# A nanobody against ClpS, substitution by substitution

A leucine on a helix of ClpS, the bacterial adapter for the ATP-dependent Clp protease, lies against two loops of the starting nanobody. A pair of arginines follows on the same helix, and the target's N-terminal strand pairs with the binder's CDR3 and the framework just beyond it. All structures and binding effects described here are computed predictions, not measurements.

Target sequence: MTEVRKIDRAVLVRAADDDERRKSGPDDDGGGDTRKGGADTAIIARPKSKTQRPSLYKVMLLNDDYTPMEFVVHVLERIFGLTNTQAVELMLTVHRRGLAVVGVFSFEVAETKVTQVMDYARRNEHPLQCTMEKE

Starting nanobody: QVQLQESGGGLVQPGGSLRLSCAASGFSIGSSDMYWVRQAPEKGLEWVSTIIPRSGKTYYKDSVKGRFTVSRDNAKNTLYLQMNSLKPEDAAQYYCATLLDEDGELMSYRGQGTQVTVSS

Predicted starting complex, target first:
């Protein structure tokens, strides 16, 4: 009878775009102004890579007393692609707890999302705040 | 254990009034944020109103301000939505809802809803 759902604080991270970006660039073959036998040929064979997990960033909305709750729902649907049910529940979470994690993204995507929220809110004359922090 | 049961919906003409009730058990409505949300057939879930614990401060969707009043009776553990000056766009299934902390998890609860139909 009564429906119950655990509030899921994470939106699925779409890292596929980040994977393509990491793999897509030929990084050196420019072959600009030198012949193959450049002075550094003996050193080139070993890329010095360190294994490193990609850093992910939480994007969060903060509660305020002035931004209309339905505007927050619009932000969550339009900018974060949440379903209406997810957006309503997350808006209520922001109101109850003072903030909520909207999603977890790569740095560039998280920064873009924060910028989009801040620009959209200010164009509509709302003080809604959005921030990001490393996970 | 947590249960929410809405009632009081029905058919009403434009300009009419209805009072919805939400009987709660398994928790105290005076200690929780309580919400009204609604869903029309071709629309998603829409937030309508909130009443917060302690102070009882209320919040409303802009399109219902001045027409709807949320209230609670802590002794009966019941939430109410008084709806006046009803419009066709208010027709929807109305749900009461709450968010509760359970063992470190935030849980969303929503009743089965009550239907409000507005027709001329």
């Amino acid at each position: 009878m009564t429906e119950v759902r655990k509030i899921d604080r994470a939106v699925l991270v779409r890292a596929a775009d980040d994977d393509e970006r990491r793999k897509s660039g030929p990084d050196d073959d420019g072959g600009g102004d030198t012949r193959k036998g450049g002075a550094d040929t003996a050193i080139i064979a070993r890329p010095k890579s360190k294994t490193q997990r990609p850093s992910l960033y939480k994007v969060m909305l903060l509660n305020d007393d002035y931004t209309p709750m339905e505007f927050v729902v619009h932000v969550l649907e339009r900018i974060f692609g949440l379903t209406n049910t997810q957006a309503v529940e997350l808006m209520l979470t922001v109101h109850r707890r003072g903030l909520a994690v909207v999603g977890v993204f790569s740095f560039e995507v998280a920064e873009t999302k924060v910028t989009q929220v801040m620009d959209y809110a200010r164009r509509n004359e709302h003080p809604l705040q959005c921030t990001m922090e490393k996970e | 254990q947590v249960q929410l049961q809405e009632s009081g919906g029905g058919l009403v003409q434009p300009g009419g009034s209805l009072r919805l009730s939400c009987a709660a058990s398994g928790f105290s409505i005076g200690s929780s944020d309580m919400y009204w949300v609604r869903q029309a057939p071709e629309k998603g879930l829409e937030w309508v109103s909130t009443i917060i614990p302690r102070s009882g401060k209320t919040y409303y969707k802009d399109s219902v301000k001045g027409r709807f009043t949320v209230s609670r009776d802590n002794a009966k553990n019941t939430l109410y939505l008084q709806m006046n000056s009803l419009k066709p766009e208010d027709a929807a299934q109305y749900y009461c809802a709450t968010l509760l902390d359970e063992d470190g998890e935030l849980m969303s609860y929503r009743g089965q809803g009550t239907q409000v139909t507005v027709s001329s």

Numbering runs sequentially along each chain and follows no antibody scheme. Each design is made from, and compared with, the reference: the best design so far, initially the starting nanobody.

## Design 1: L99N/D101Y

With L99N/D101Y in CDR3, the modelled interaction gets much weaker. In the reference, L99 rests against target I7, L92 and R96, while D101 forms salt bridges with target R96 and R97. The variant has no reliable predicted pose, and the loss of hydrophobic packing, negative charge or both may be responsible.

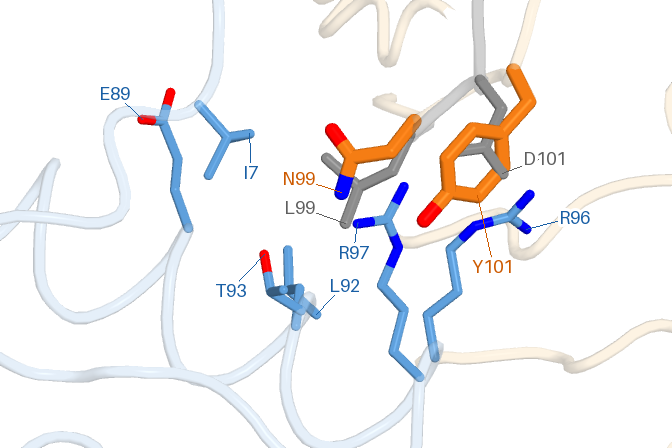
L99N/D101Y laid onto the reference pose, with old side chains gray, new ones orange and target residues, including L92, R96 and R97, blue. Throughout, dashed lines are the polar contacts of just the one model drawn; the description keeps to bonds found in a majority of the models.

## Design 2: L99S

L99S alone greatly weakens the modelled interaction. Serine is small and polar, and probably cannot replace leucine against the nonpolar surfaces of target I7, L92 and R96. The complex is too uncertain to show what serine touches.

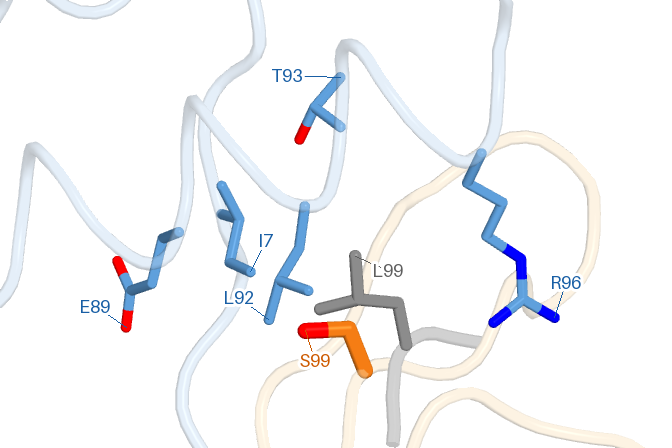
L99S beside target I7, L92 and R96.

## Design 3: I52L/E105Q/M107E

The modelled interaction becomes far weaker with I52L/E105Q/M107E. I52 in CDR2 only grazes target H95. In CDR3, E105 pairs with the charge of target K6, and M107 lies over target V4 and K6. No dependable pose emerges for the variant, and the effects cannot be separated.

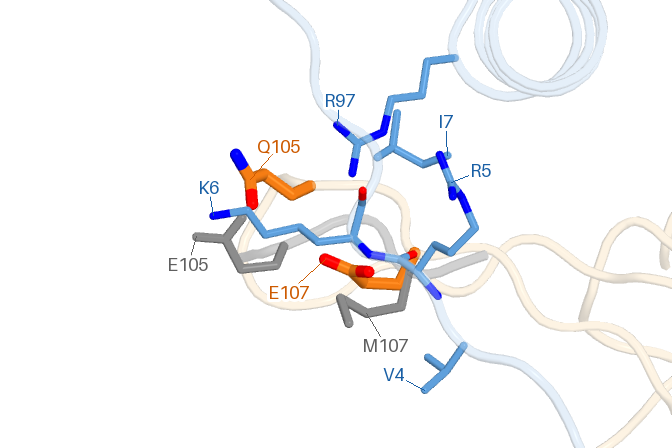
E105Q and M107E laid onto the reference pose near target V4 and K6.

## Design 4: E105D/M107F

E105D/M107F makes the modelled interaction stronger and becomes the reference. The shorter D105 keeps its packing and salt bridge with target K6, and F107 covers target V4 and K6 as methionine did. Elsewhere, binder K61 gains packing against target E70. A rigid ring may suit the strand's surface, but either substitution could supply the gain.

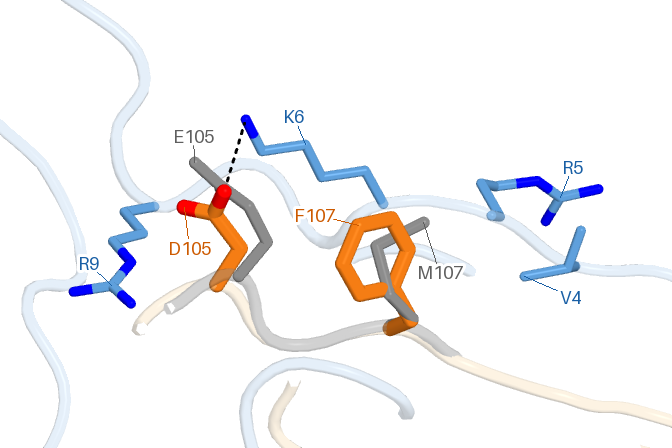
E105D/M107F alongside target V4, R5 and K6.

## Design 5: D105Q/F107E

D105Q/F107E leaves the modelled interaction much weaker. It removes the acid that pairs with target K6 and puts a carboxylate where the ring covered target V4. As in design 3, which shares Q105 and E107, no trustworthy pose results, suggesting that the acid cannot simply move to 107.

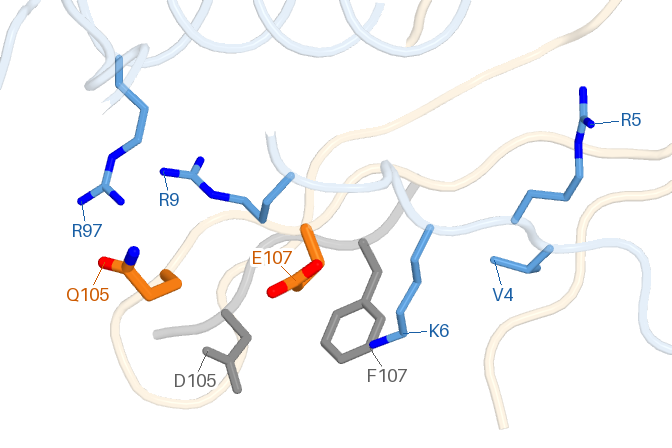
D105Q/F107E near target V4, K6 and R9.

## Design 6: L99Y/S108G/Y109R

A far weaker modelled interaction follows L99Y/S108G/Y109R. In the reference CDR3, L99 meets target L92 and R96, S108 touches target I7 and pairs with the backbone of target R5, and Y109 covers target T2 and V4. The variant's placement is uncertain. Added bulk, backbone flexibility and positive charge are all plausible causes.

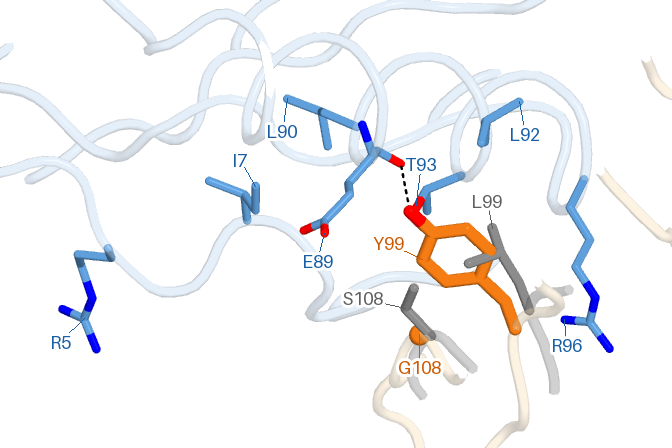
L99Y and S108G among target R5, I7, L92 and R96.

## Design 7: Y35S/D101T/Y109K

Under Y35S/D101T/Y109K, the modelled interaction weakens sharply. The substitutions remove the CDR1 ring lying on target L92, the acid facing target R96 and R97, and the ring over target T2 and V4. The new contacts cannot be read reliably, and no single loss can be blamed.

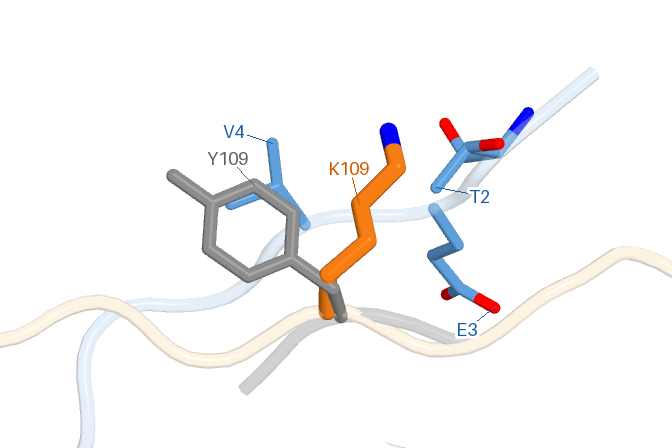
Y109K laid onto the reference pose beside target T2, E3 and V4.

## Design 8: D101L/D105Q/L106A

D101L/D105Q/L106A gives a much weaker modelled interaction. L101 lies against target R96 and R97 without salt bridges, and Q105 offers target K6 a hydrogen bond in place of an ion pair. A106 keeps its backbone bond to target I7 but no longer reaches target R97.

Binder D33 and Y35 gain contacts on the target helix, while framework L45 loses its bond to target N84 and framework W47 leaves target M69 and M91. The binder appears to settle differently.

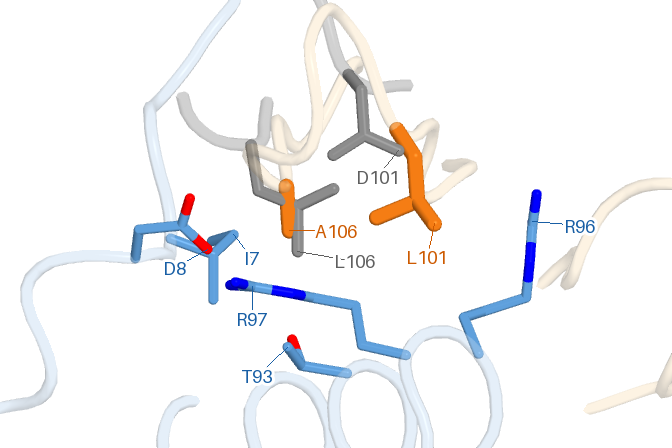
D101L and L106A facing target I7, T93, R96 and R97.

## Design 9: D33S/Y59N/Y109P

The modelled interaction is far weaker after D33S/Y59N/Y109P. D33 in CDR1 only brushes target H95 and R96, whereas Y59 in CDR2 rests on target M69 and H95. Proline at 109 removes the ring over target T2 and V4 and may distort the paired strand, though there is no credible pose to confirm this.

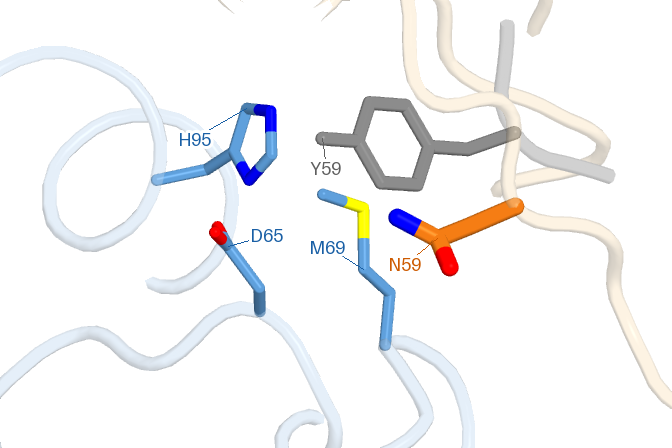
Y59N near target D65, M69 and H95.

## Design 10: D101E/F107V/S108Y

With D101E/F107V/S108Y, the modelled interaction gets stronger, and all three substitutions pass into the reference. Y108 preserves the backbone bond to target R5 and the contact with target I7, and adds packing against target E89. Binder R110 also gains packing against target E3.

There are losses too. E101 bridges only to target R97, V107 falls short of target V4, and binder D105 loses its packing against target K6. The larger surface of Y108 may outweigh these, but its contribution is not isolated.

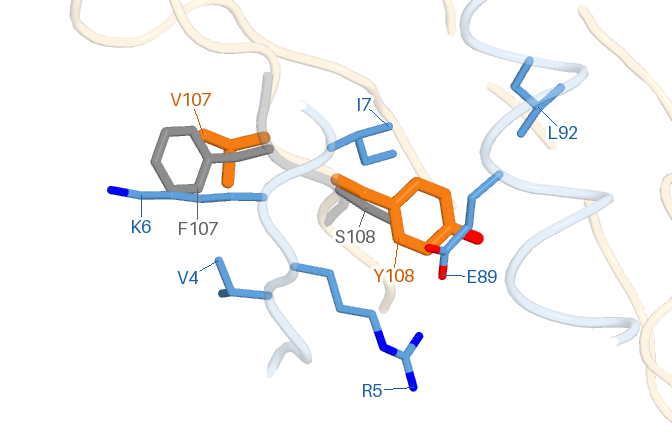
F107V and S108Y beside target V4, K6, I7 and E89.

## Design 11: L99Y/Y109P

L99Y/Y109P weakens the modelled interaction greatly. Tyrosine may crowd the space that leucine fills among target I7, L92 and R96, and proline offers no aromatic face to target T2 and V4. As in the earlier designs containing either substitution, the binder cannot be placed with confidence.

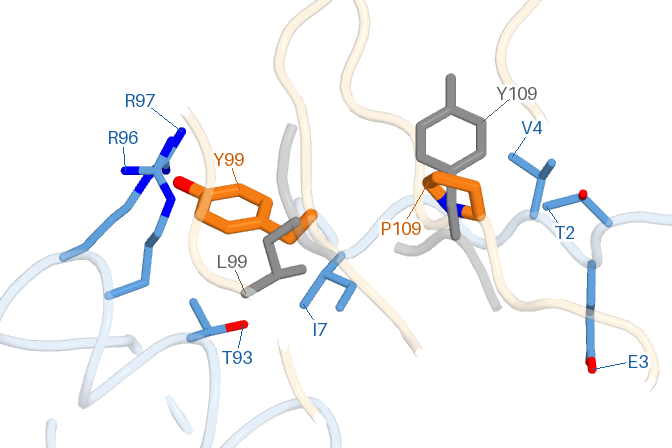
L99Y/Y109P laid onto the reference pose near target T2, V4, I7 and R96.

## Design 12: L106Y

On its own, L106Y makes the modelled interaction much weaker. The backbone bond to target I7 survives, but the side chain shifts from target T93 and R97 to R96 and R97. Binder E46 also comes near the similarly charged target E70. The ring is probably too large for leucine's place against the helix.

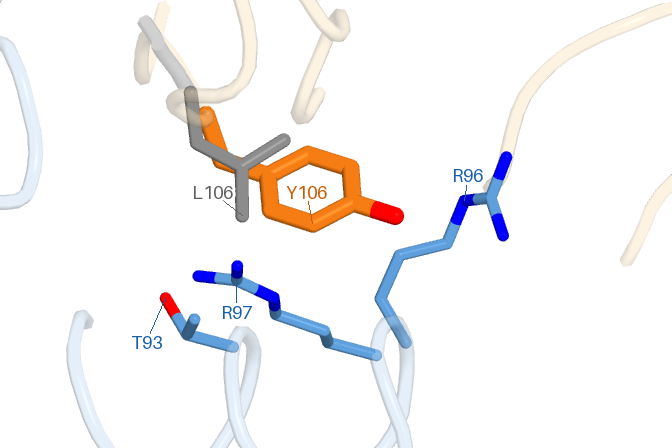
L106Y next to target T93, R96 and R97.

## Design 13: V107F

V107F strengthens the modelled interaction and is carried forward. Valine touches only target K6, whereas phenylalanine spans target V4 as well. Binder D105 regains its packing against target K6, although binder R110 loses its packing against target E3. This single substitution shows that the predictions prefer phenylalanine to valine here, and suggests that design 10 gained through D101E, S108Y or both.

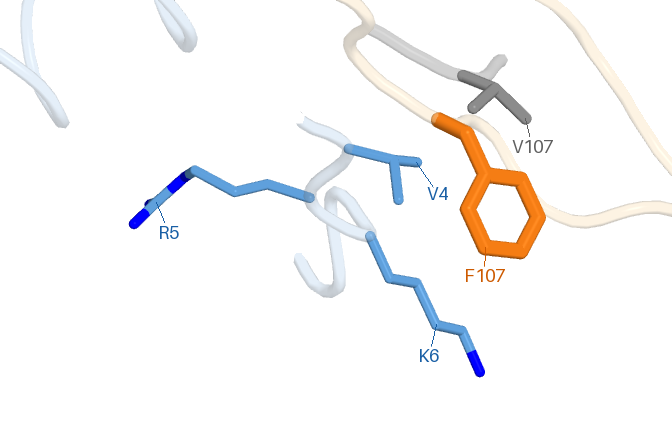
V107F alongside target V4, R5 and K6.

## Design 14: Y59N/G104D/L106Q

Y59N/G104D/L106Q yields a far weaker modelled interaction. N59 gives up the tyrosine's contacts with target M69 and H95. Q106 still meets target I7 and R97 but loses T93, and binder position 104 makes no lasting contact before or after. Lost packing is a likely cause, although replacing glycine could also strain CDR3.

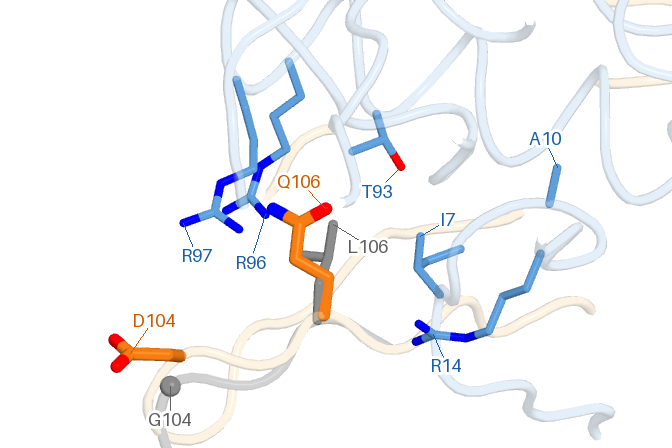
G104D and L106Q near target I7, R14, T93 and R97.

## Design 15: E101F/Y108L

The modelled interaction gets much weaker with E101F/Y108L. F101 lies along target R96 and R97 but cannot form the salt bridge that glutamate makes to the latter. L108 retains the backbone bond to target R5 and packing against target E89, yet loses target I7. Either loss could account for the result.

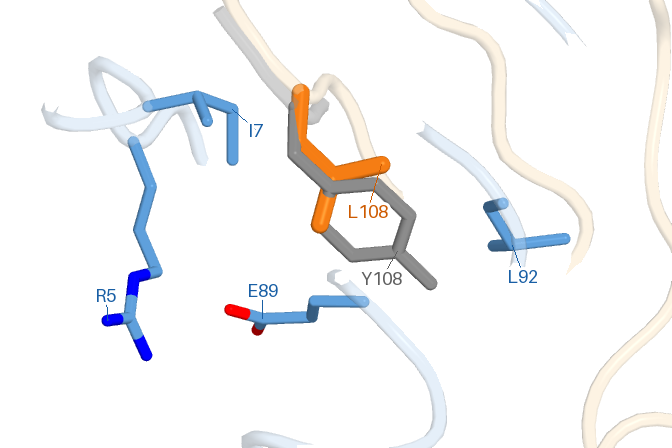
Y108L among target R5, I7, E89 and L92.

## Design 16: P53A/R54N/F107L

After P53A/R54N/F107L, the modelled interaction is far weaker. The contacts do not explain why. Neither CDR2 position engages the target steadily before or after, L107 still covers target V4 and K6, and binder I52 gains contact with target H95. An altered CDR2 shape or a poorer fit at 107 remains possible.

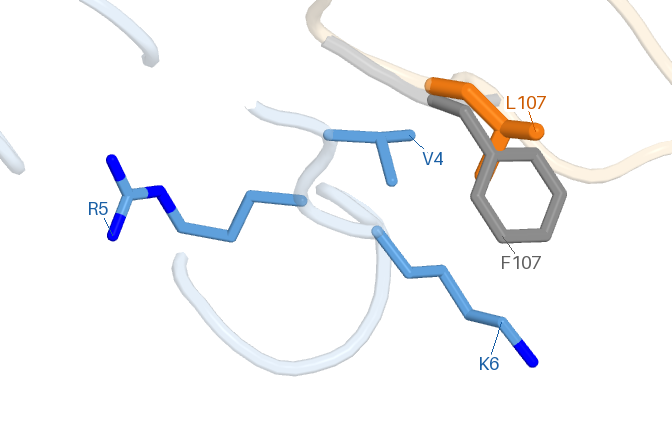
F107L beside target V4, R5 and K6.

## Design 17: Y35W

Y35W produces a much weaker modelled interaction. Tyrosine sits against target L92, and the tryptophan variant has no dependable pose. Since both residues are aromatic, the greater bulk or the missing hydroxyl may be the cause.

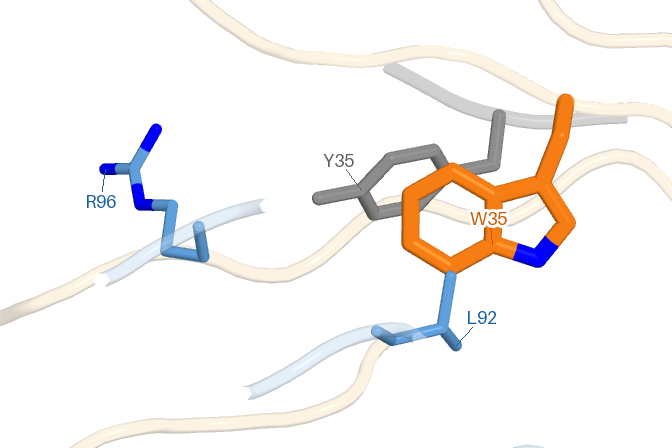
Y35W next to target L92 and R96.

## The final design: D101E/E105D/M107F/S108Y

Design 13 is the best overall, with a modelled interaction far stronger than that of the starting nanobody and a confidently predicted interface. All four of its substitutions lie in CDR3.

Final sequence: QVQLQESGGGLVQPGGSLRLSCAASGFSIGSSDMYWVRQAPEKGLEWVSTIIPRSGKTYYKDSVKGRFTVSRDNAKNTLYLQMNSLKPEDAAQYYCATLLEEDGDLFYYRGQGTQVTVSS

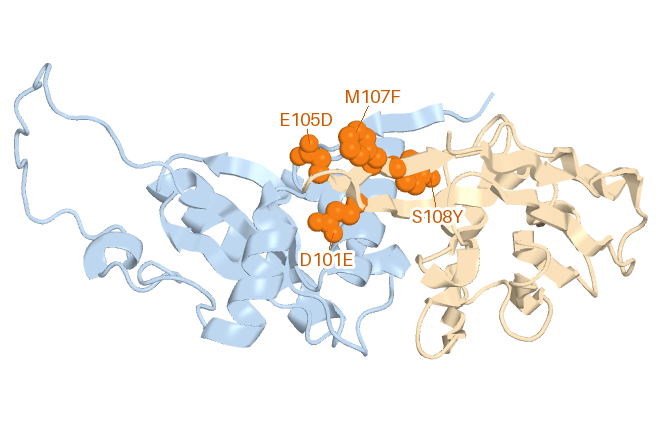
The whole final complex, with the target pale blue, the binder pale orange and side chains that differ from the start as orange spheres.

## What ClpS wants from a binder

The predictions favor a binder that pairs with the target's N-terminal strand and covers it with aromatic side chains. Binder positions 106, 108 and 110 make backbone hydrogen bonds to target I7, R5 and E3. F107 spans target V4 and K6, Y108 meets target I7 and E89, and Y109 covers target T2 and V4. Among these rings, only F107 is supported by a single substitution.

Against the helix, the predictions favor closely fitting side chains: binder Y35 and L99 on target L92, and binder L106 on target T93. Acids at binder 101 and 105 complement target R97 and K6, although their importance is inferred from combined substitutions. Binder L45, W47 and Y59 extend the packing, and binder K61 pairs with target E70.

The clearest things to avoid, according to the predictions, are serine at 99, tyrosine at 106 and tryptophan at 35. Combinations that neutralize either acid, put an acid at 107 or remove the tyrosine at 59 or 109 also give much weaker modelled interactions.